# Replacing residues in a minibinder for the ribonuclease P protein

The target is the protein component of ribonuclease P from candidate-phyla bacteria: MLAAQNRLSKKTDFDAVLRGRARFTSKALYMKARPNKREVSRIGIMISKKVAKSAVTRNRIRRIIREEIGERIGDTRRECDMVFVGLPGLEKLSATEIRETTAKLIKEARVLC

The starting binder has 94 residues: DPPKEIKLIFSKAKAEFKPYNSYFLAAAGDDDDDDDDDDDDDEDLYLAIIDYENMKSAYKDFLKNSKSMSKKELEAALDFMQEDFNIFLFFIKQ

This is the structural model for those sequences.
Amino acid sequence: MLAAQNRLSKKTDFDAVLRGRARFTSKALYMKARPNKREVSRIGIMISKKVAKSAVTRNRIRRIIREEIGERIGDTRRECDMVFVGLPGLEKLSATEIRETTAKLIKEARVLC
Amino acid sequence: DPPKEIKLIFSKAKAEFKPYNSYFLAAAGDDDDDDDDDDDDDEDLYLAIIDYENMKSAYKDFLKNSKSMSKKELEAALDFMQEDFNIFLFFIKQ
């Protein structure tokens, strides 16, 4: 379960992460990360209507991503702000595939986090 | 030839972004007058602007450092620039 303290909410925080150079891409998702100086990692998820038209589908995907991150958020070497962005094909992935691509992105982020 | 391809990609990105040059500053600055219809059109443009600015910054670094970059580094820079461009196109186009 991903707690409220682990969620990015401010636009300026999203902006700071997205303007960084570190991008990790896996099946139908990319993720950008930036080490923070907080006691917790924080996560933002952006899934546009271009990626998945139905709000129900977008919310289901966000929930799957948050659940997988919640299981792994303690595994990073340092606390980071992370933003996940949906890419074409995301709405066609199974729940298992979404969990796998999310986990892969977190693992690859270890070069920075 | 990676340097020529990098230059071509950024030239294409700049051409695609040209119609939006005057718009992106207005979207970035303000509170939340963004409550418009909002929604994903603003988010898509925002992501496209971010990606374009990241491409521009990467291109400036390429111009500064290209003489000292190995072939492997140039190929990696090209791959990254191509991926940025594809993502940029996805978000900026209707």

The site combines a hydrophobic patch (target Leu18, Tyr30, Met46, Val85, Leu87 and Pro88) with basic residues such as target Arg19, Arg21, Arg23 and Lys50. The starting binder meets it mainly through helices 3 and 4.

All structures and outcomes here are computed rather than measured, so every verdict on binding is a prediction from a modelled interface. Each trial makes replacements in the baseline, the best binder so far.

## Trial 1

What happens with I50Q+F90Y, in helices 3 and 4?

Prediction: The design ranks worse. Binder Gln50 still lies against target Leu18 and Arg19, adding hydrogen bonds to Asp15 and Arg19. Binder Tyr90 keeps the old ring contacts and adds a bond to the target Lys50 backbone. These bonds may not repay the cost of removing polar groups from water.

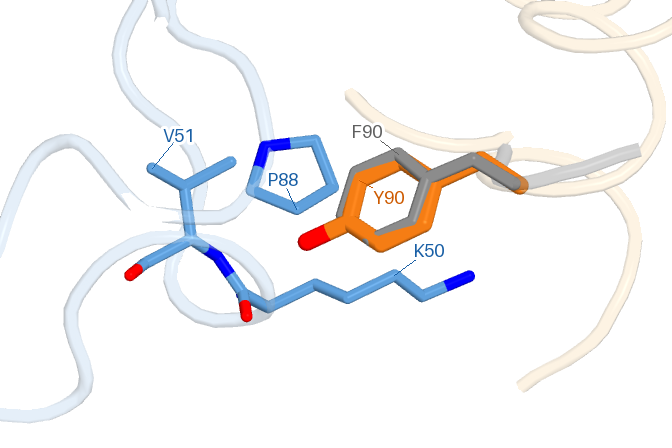
F90Y beside target Lys50, Val51 and Pro88, with the old side chain gray, the new one orange and target residues blue. In every panel, a dashed line is a polar contact in that particular model; the text goes by what most predictions agree on, which may be fewer bonds.

## Trial 2

How does I87L+F90E, within helix 4, fare?

Prediction: The modelled interaction gets far weaker. Binder Leu87 retains isoleucine's partners and adds target Arg23, but binder Glu90 gives up packing against target Lys50 and Val51, and the pose shifts. Losing the aromatic ring is a plausible cause, though neither replacement is tested alone.

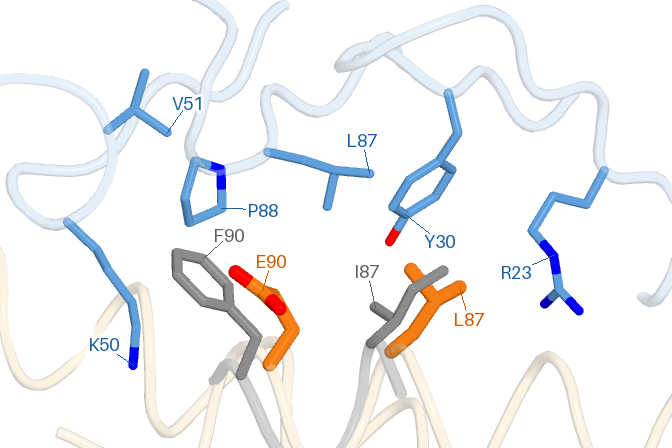
I87L+F90E with target Arg23, Tyr30, Lys50, Val51, Leu87 and Pro88.

## Trial 3

What follows from E43P+E83H, which removes an acid from each of helices 3 and 4?

Prediction: The ranking is about unchanged, so the baseline stays. The pose shifts, and binder position 43 trades target Met46 for Ser48. Binder His83 hydrogen-bonds to target Arg23 and Thr25, perhaps compensating for the lost salt bridge to Arg23.

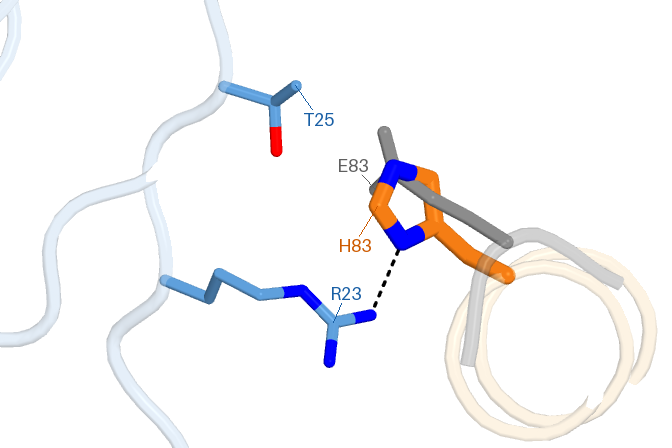
E83H with target Arg23 and Thr25.

## Trial 4

What does D34I+E43L do, in the acidic loop and helix 3?

Prediction: The design ranks better and becomes the baseline. Binder Asp34 had no lasting contact, whereas Ile34 rests against target Lys11 and Phe14 and pairs backbone to backbone with Ser9. Binder Leu43 keeps target Met46 and adds Ser48. Exchanging charges for nonpolar packing probably helps, although the share of each replacement is unknown.

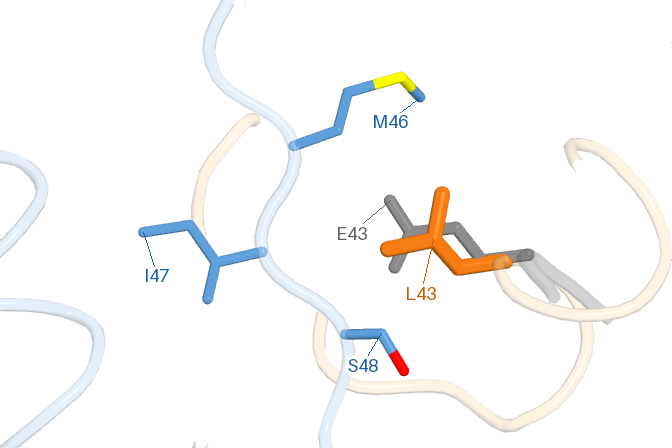
E43L with target Met46, Ile47 and Ser48.

## Trial 5

How does D32G+F80Y, in the loop and helix 4, compare?

Prediction: It ranks about level with the baseline. Binder Gly32 preserves the backbone hydrogen bond to target Lys11, which requires no side chain. Binder Phe80 only grazed target Arg23, while Tyr80 lies against both Arg21 and Arg23. Binder Asp31 loses target Lys10 and Thr12, possibly offsetting that gain.

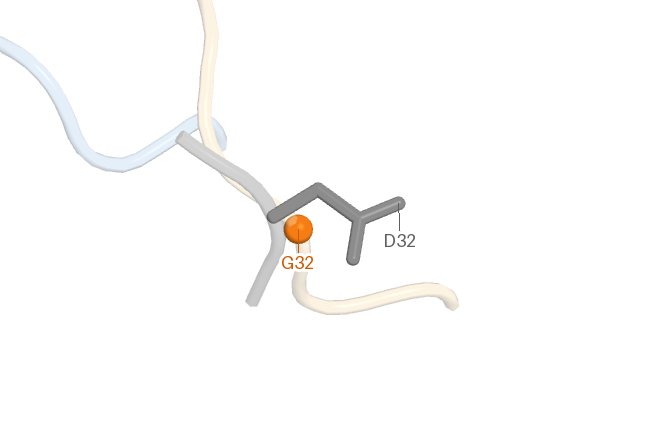
D32G, with no target residue near enough to draw.

## Trial 6

What is the effect of F80Y+I92L, both in helix 4?

Prediction: Modelled binding hardly changes. Binder Tyr80 again meets target Arg21 and Arg23, while binder Leu92, like isoleucine, only brushes target Lys50. The extra contact at position 80 seems to count for little.

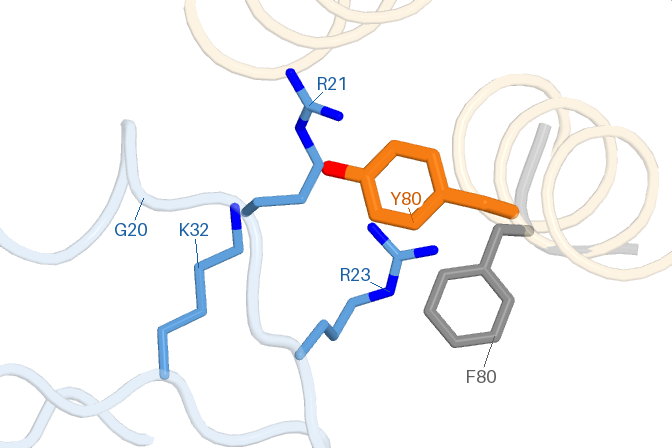
F80Y with target Gly20, Arg21, Arg23 and Lys32.

## Trial 7

What happens when the loop receives D32Q+D37W?

Prediction: The design ranks about the same. Binder Gln32 keeps the backbone bond to target Lys11. Binder position 37 exchanges a salt bridge to target Arg62 for packing against Met46, so loss and gain may roughly cancel.

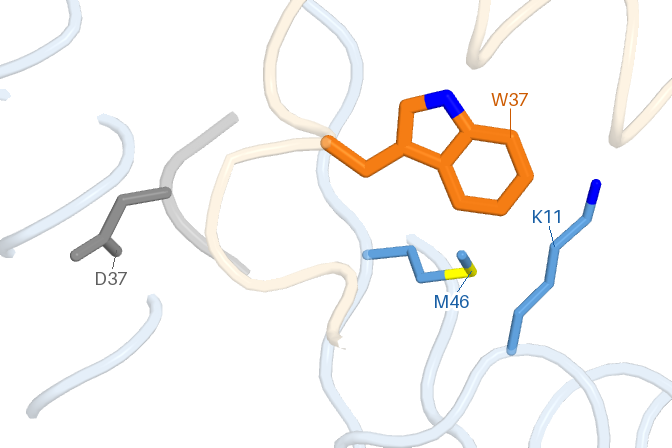
D37W with target Lys11 and Met46, the old binder laid onto the new pose.

## Trial 8

Where does L47R+F80Q, in helices 3 and 4, leave the design?

Prediction: It is expected to bind more weakly. Binder Arg47 keeps target Val85 and adds Met46, but binder Leu43 and Tyr46 lose packing against target Ser48 and Leu18, respectively. Binder Gln80 remains marginal to target Arg23. A long, charged side chain in the hydrophobic patch is the likelier problem.

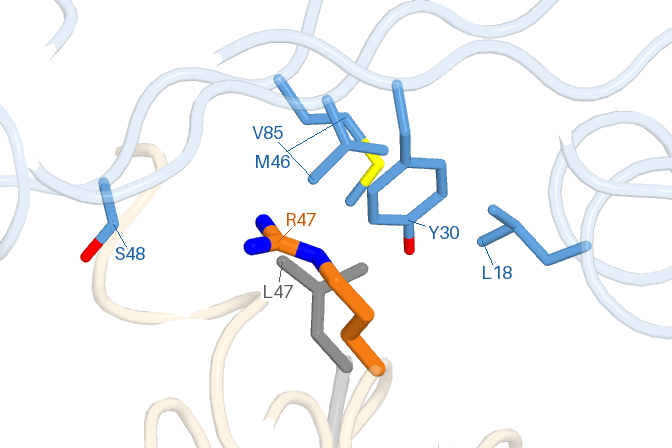
L47R with target Leu18, Tyr30, Met46, Ser48 and Val85.

## Trial 9

How does D36L+L47Y, in the loop and helix 3, fare?

Prediction: It ranks far worse. Binder Leu36 reaches target Phe14 but forfeits salt bridges to Arg7 and Arg66. Binder Tyr47 extends from target Val85 to Leu18, Met46 and Tyr30, hydrogen-bonding to the last. Lost charge pairing, crowding at position 47, or both could outweigh these additions.

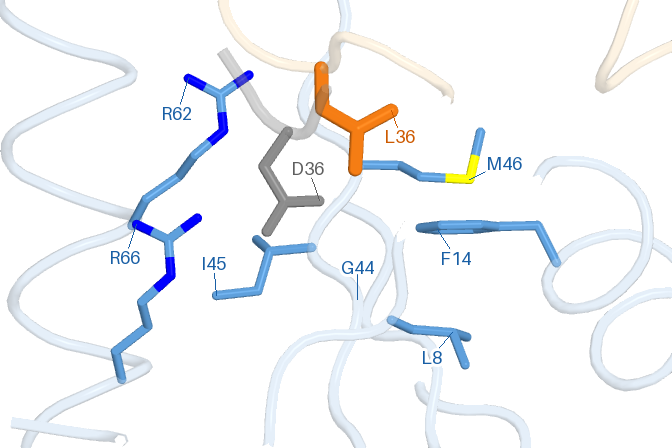
D36L with target residues including Phe14, Arg62 and Arg66.

## Trial 10

What follows from D36E+D61T, in the loop and helix 3?

Prediction: The modelled interaction stays about as strong. Binder Glu36 loses target Arg7 but keeps the Arg66 salt bridge and adds contacts with Gly44 and Ile45. Binder Thr61 drops the bridge to target Arg21. Retaining an acid at position 36 may be why that replacement is tolerated.

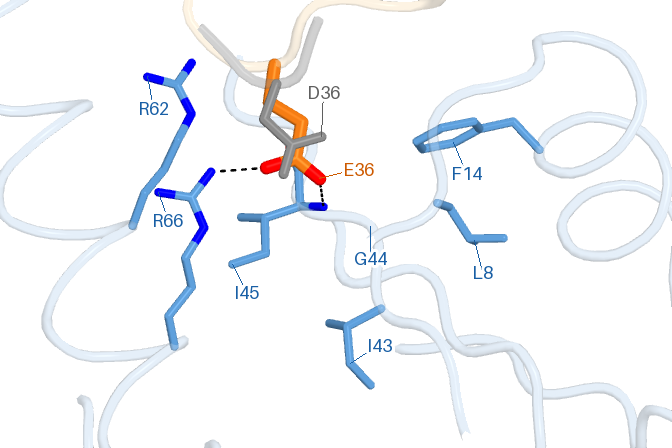
D36E with target residues including Gly44, Ile45, Arg62 and Arg66.

## Trial 11

What does Y23P+D51F do, in helices 2 and 3?

Prediction: The modelled interaction gets stronger, and both replacements join the baseline. Binder Asp51 scarcely reached target Tyr30, whereas Phe51 settles against it. Binder position 23 has no stable target contact before or after. Aromatic packing is the simplest explanation, but an indirect effect of proline cannot be excluded.

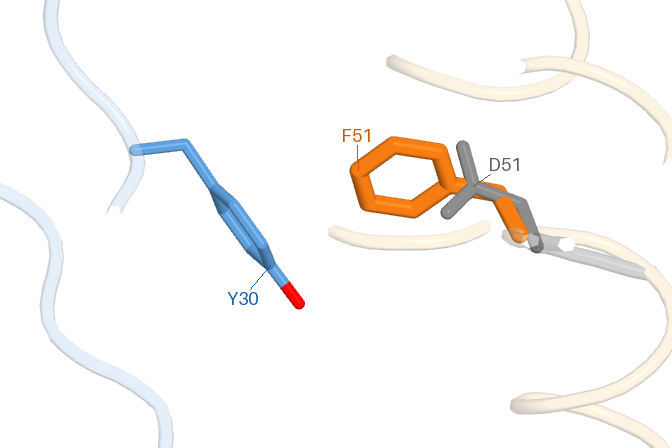
D51F with target Tyr30.

## Trial 12

How does P2A+F90Q, in helices 1 and 4, compare?

Prediction: The design is predicted to bind far more weakly. Binder position 2 stays out of the interface. Binder Gln90 retains target Pro88 but loses packing against Lys50 and Val51, and the backbones of binder residues 90 and 91 stop bonding to target Lys50. As in trial 2, the ring appears to anchor this end of the helix.

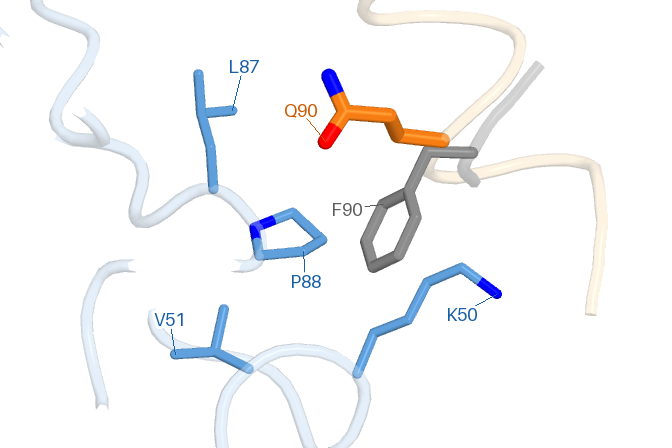
F90Q with target Lys50, Val51, Leu87 and Pro88.

## Trial 13

What is the effect of F91H+I92F, at the end of helix 4?

Prediction: The ranking barely moves. Binder position 91 swaps packing against target Ser48 and Val85 for a hydrogen bond to Ser48, perhaps an even trade, and keeps its backbone bond to target Lys50. Binder Phe92 still only skims that lysine.

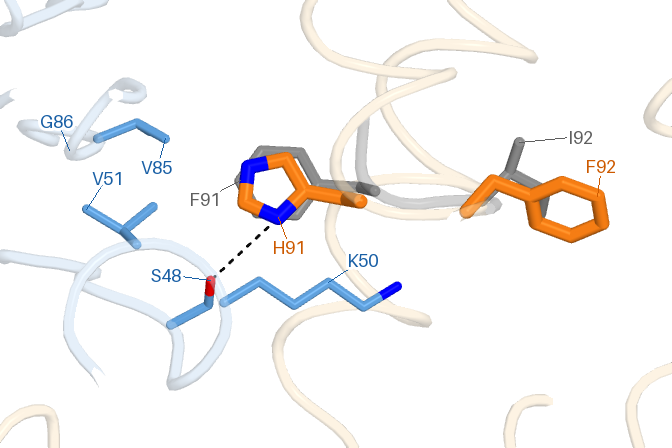
F91H+I92F with target Ser48, Lys50, Val51, Val85 and Gly86.

## Trial 14

What happens with E53K+F80Y, in helices 3 and 4?

Prediction: Computed binding is much the same. Binder Lys53 lies along target Arg19 instead of forming a salt bridge, while binder Asn54 gains a hydrogen bond to that arginine, possibly compensating. Binder Tyr80 meets target Arg23 as phenylalanine does.

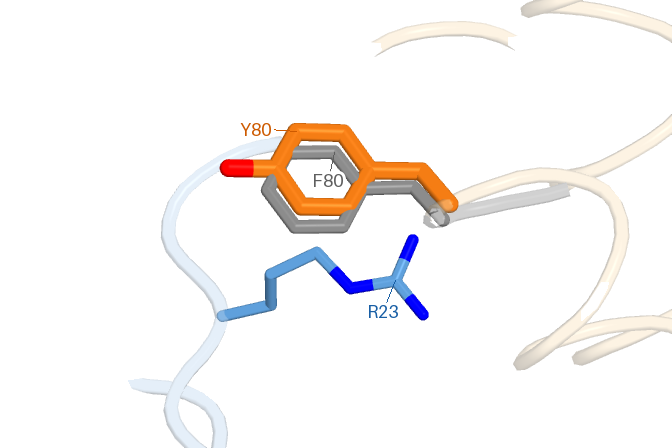
F80Y with target Arg23.

## Trial 15

How does D32G+F80Y fare now that the baseline includes Y23P+D51F?

Prediction: Again it ranks about the same. Binder Tyr80 keeps the packing against target Arg23. This time binder Gly32 loses the backbone bond to target Lys11, suggesting that the bond contributes little.

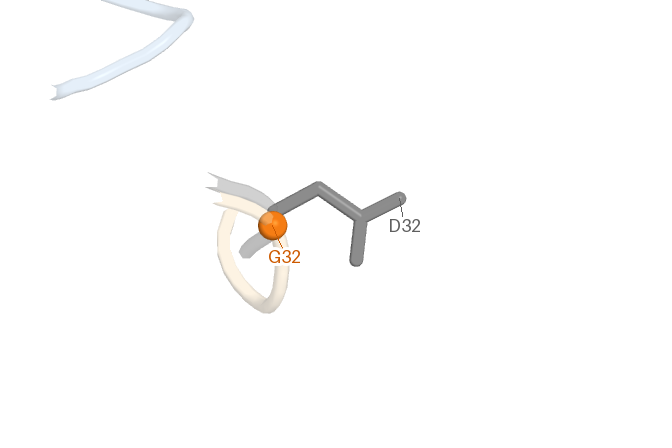
D32G, with no target residue within drawing range.

## Trial 16

What follows from D38G+F80Y, in the loop and helix 4?

Prediction: The modelled interaction is essentially unchanged. Binder Asp38 only grazes target Arg62, and Gly38 is similarly peripheral to target Ile47 and Arg62, so there seems little to lose. Binder Tyr80 stays against target Arg23.

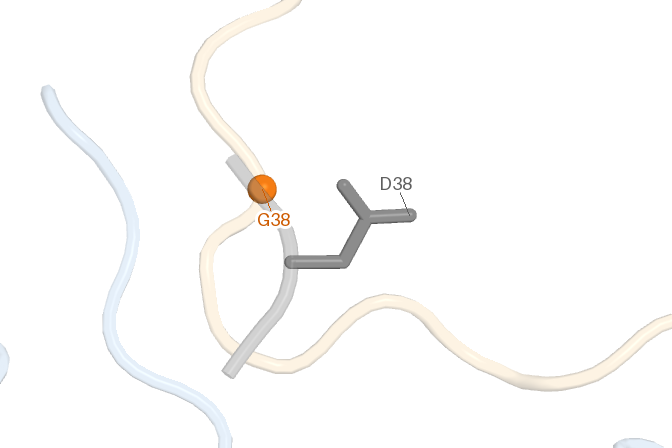
D38G, with no target residue close enough to show.

## What this target wants from a binder

The best design carries Y23P+D34I+E43L+D51F, from trials 4 and 11. It ranks far better than the start, and its interface is predicted with confidence.

Its sequence is: DPPKEIKLIFSKAKAEFKPYNSPFLAAAGDDDDIDDDDDDDDLDLYLAIIFYENMKSAYKDFLKNSKSMSKKELEAALDFMQEDFNIFLFFIKQ

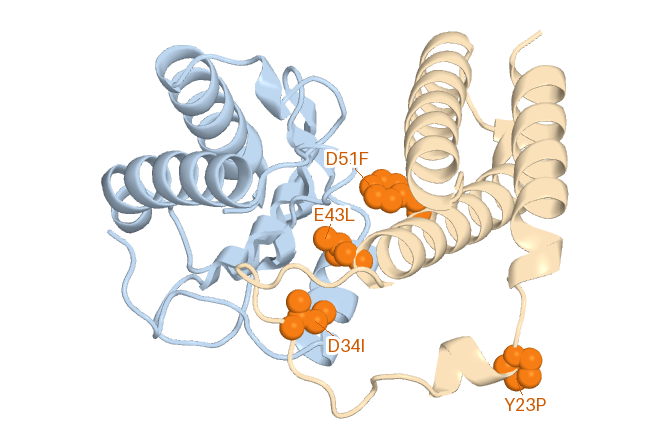
The whole final complex, with the target pale blue, the binder pale orange and the side chains changed from the start as orange spheres.

The predictions favor nonpolar side chains against the target's exposed hydrophobic surface. Binder Ile34 covers target Phe14 and Met46, binder Leu43 meets target Met46, and binder Phe51 and Ile87 share target Tyr30. Binder Leu47 sits on target Val85, binder Tyr46 and Ile50 on target Leu18, and binder Phe90 on target Lys50, Val51 and Pro88. Because replacements come in pairs, each residue's contribution remains an inference.

Around this core, the favored design pairs acids with arginines: binder Asp36 and Asp37 with target Arg66, and binder Glu83 and Asp84 with target Arg23. Position 36 appears to suit either aspartate or glutamate. Not every salt bridge seems necessary, since designs lacking the acid at binder position 37, 53, 61 or 83 hold their rank. Positions 32, 38 and 92 also tolerate the replacements tried, as do 80 with tyrosine and 91 with histidine.

The predictions argue most consistently against replacing binder Phe90, especially with a polar side chain lacking a ring. More tentatively, they disfavor arginine or tyrosine at binder position 47, glutamine at 50, and removing the acid at 36. Extra contacts alone are a poor guide, since several designs gain them and still rank worse.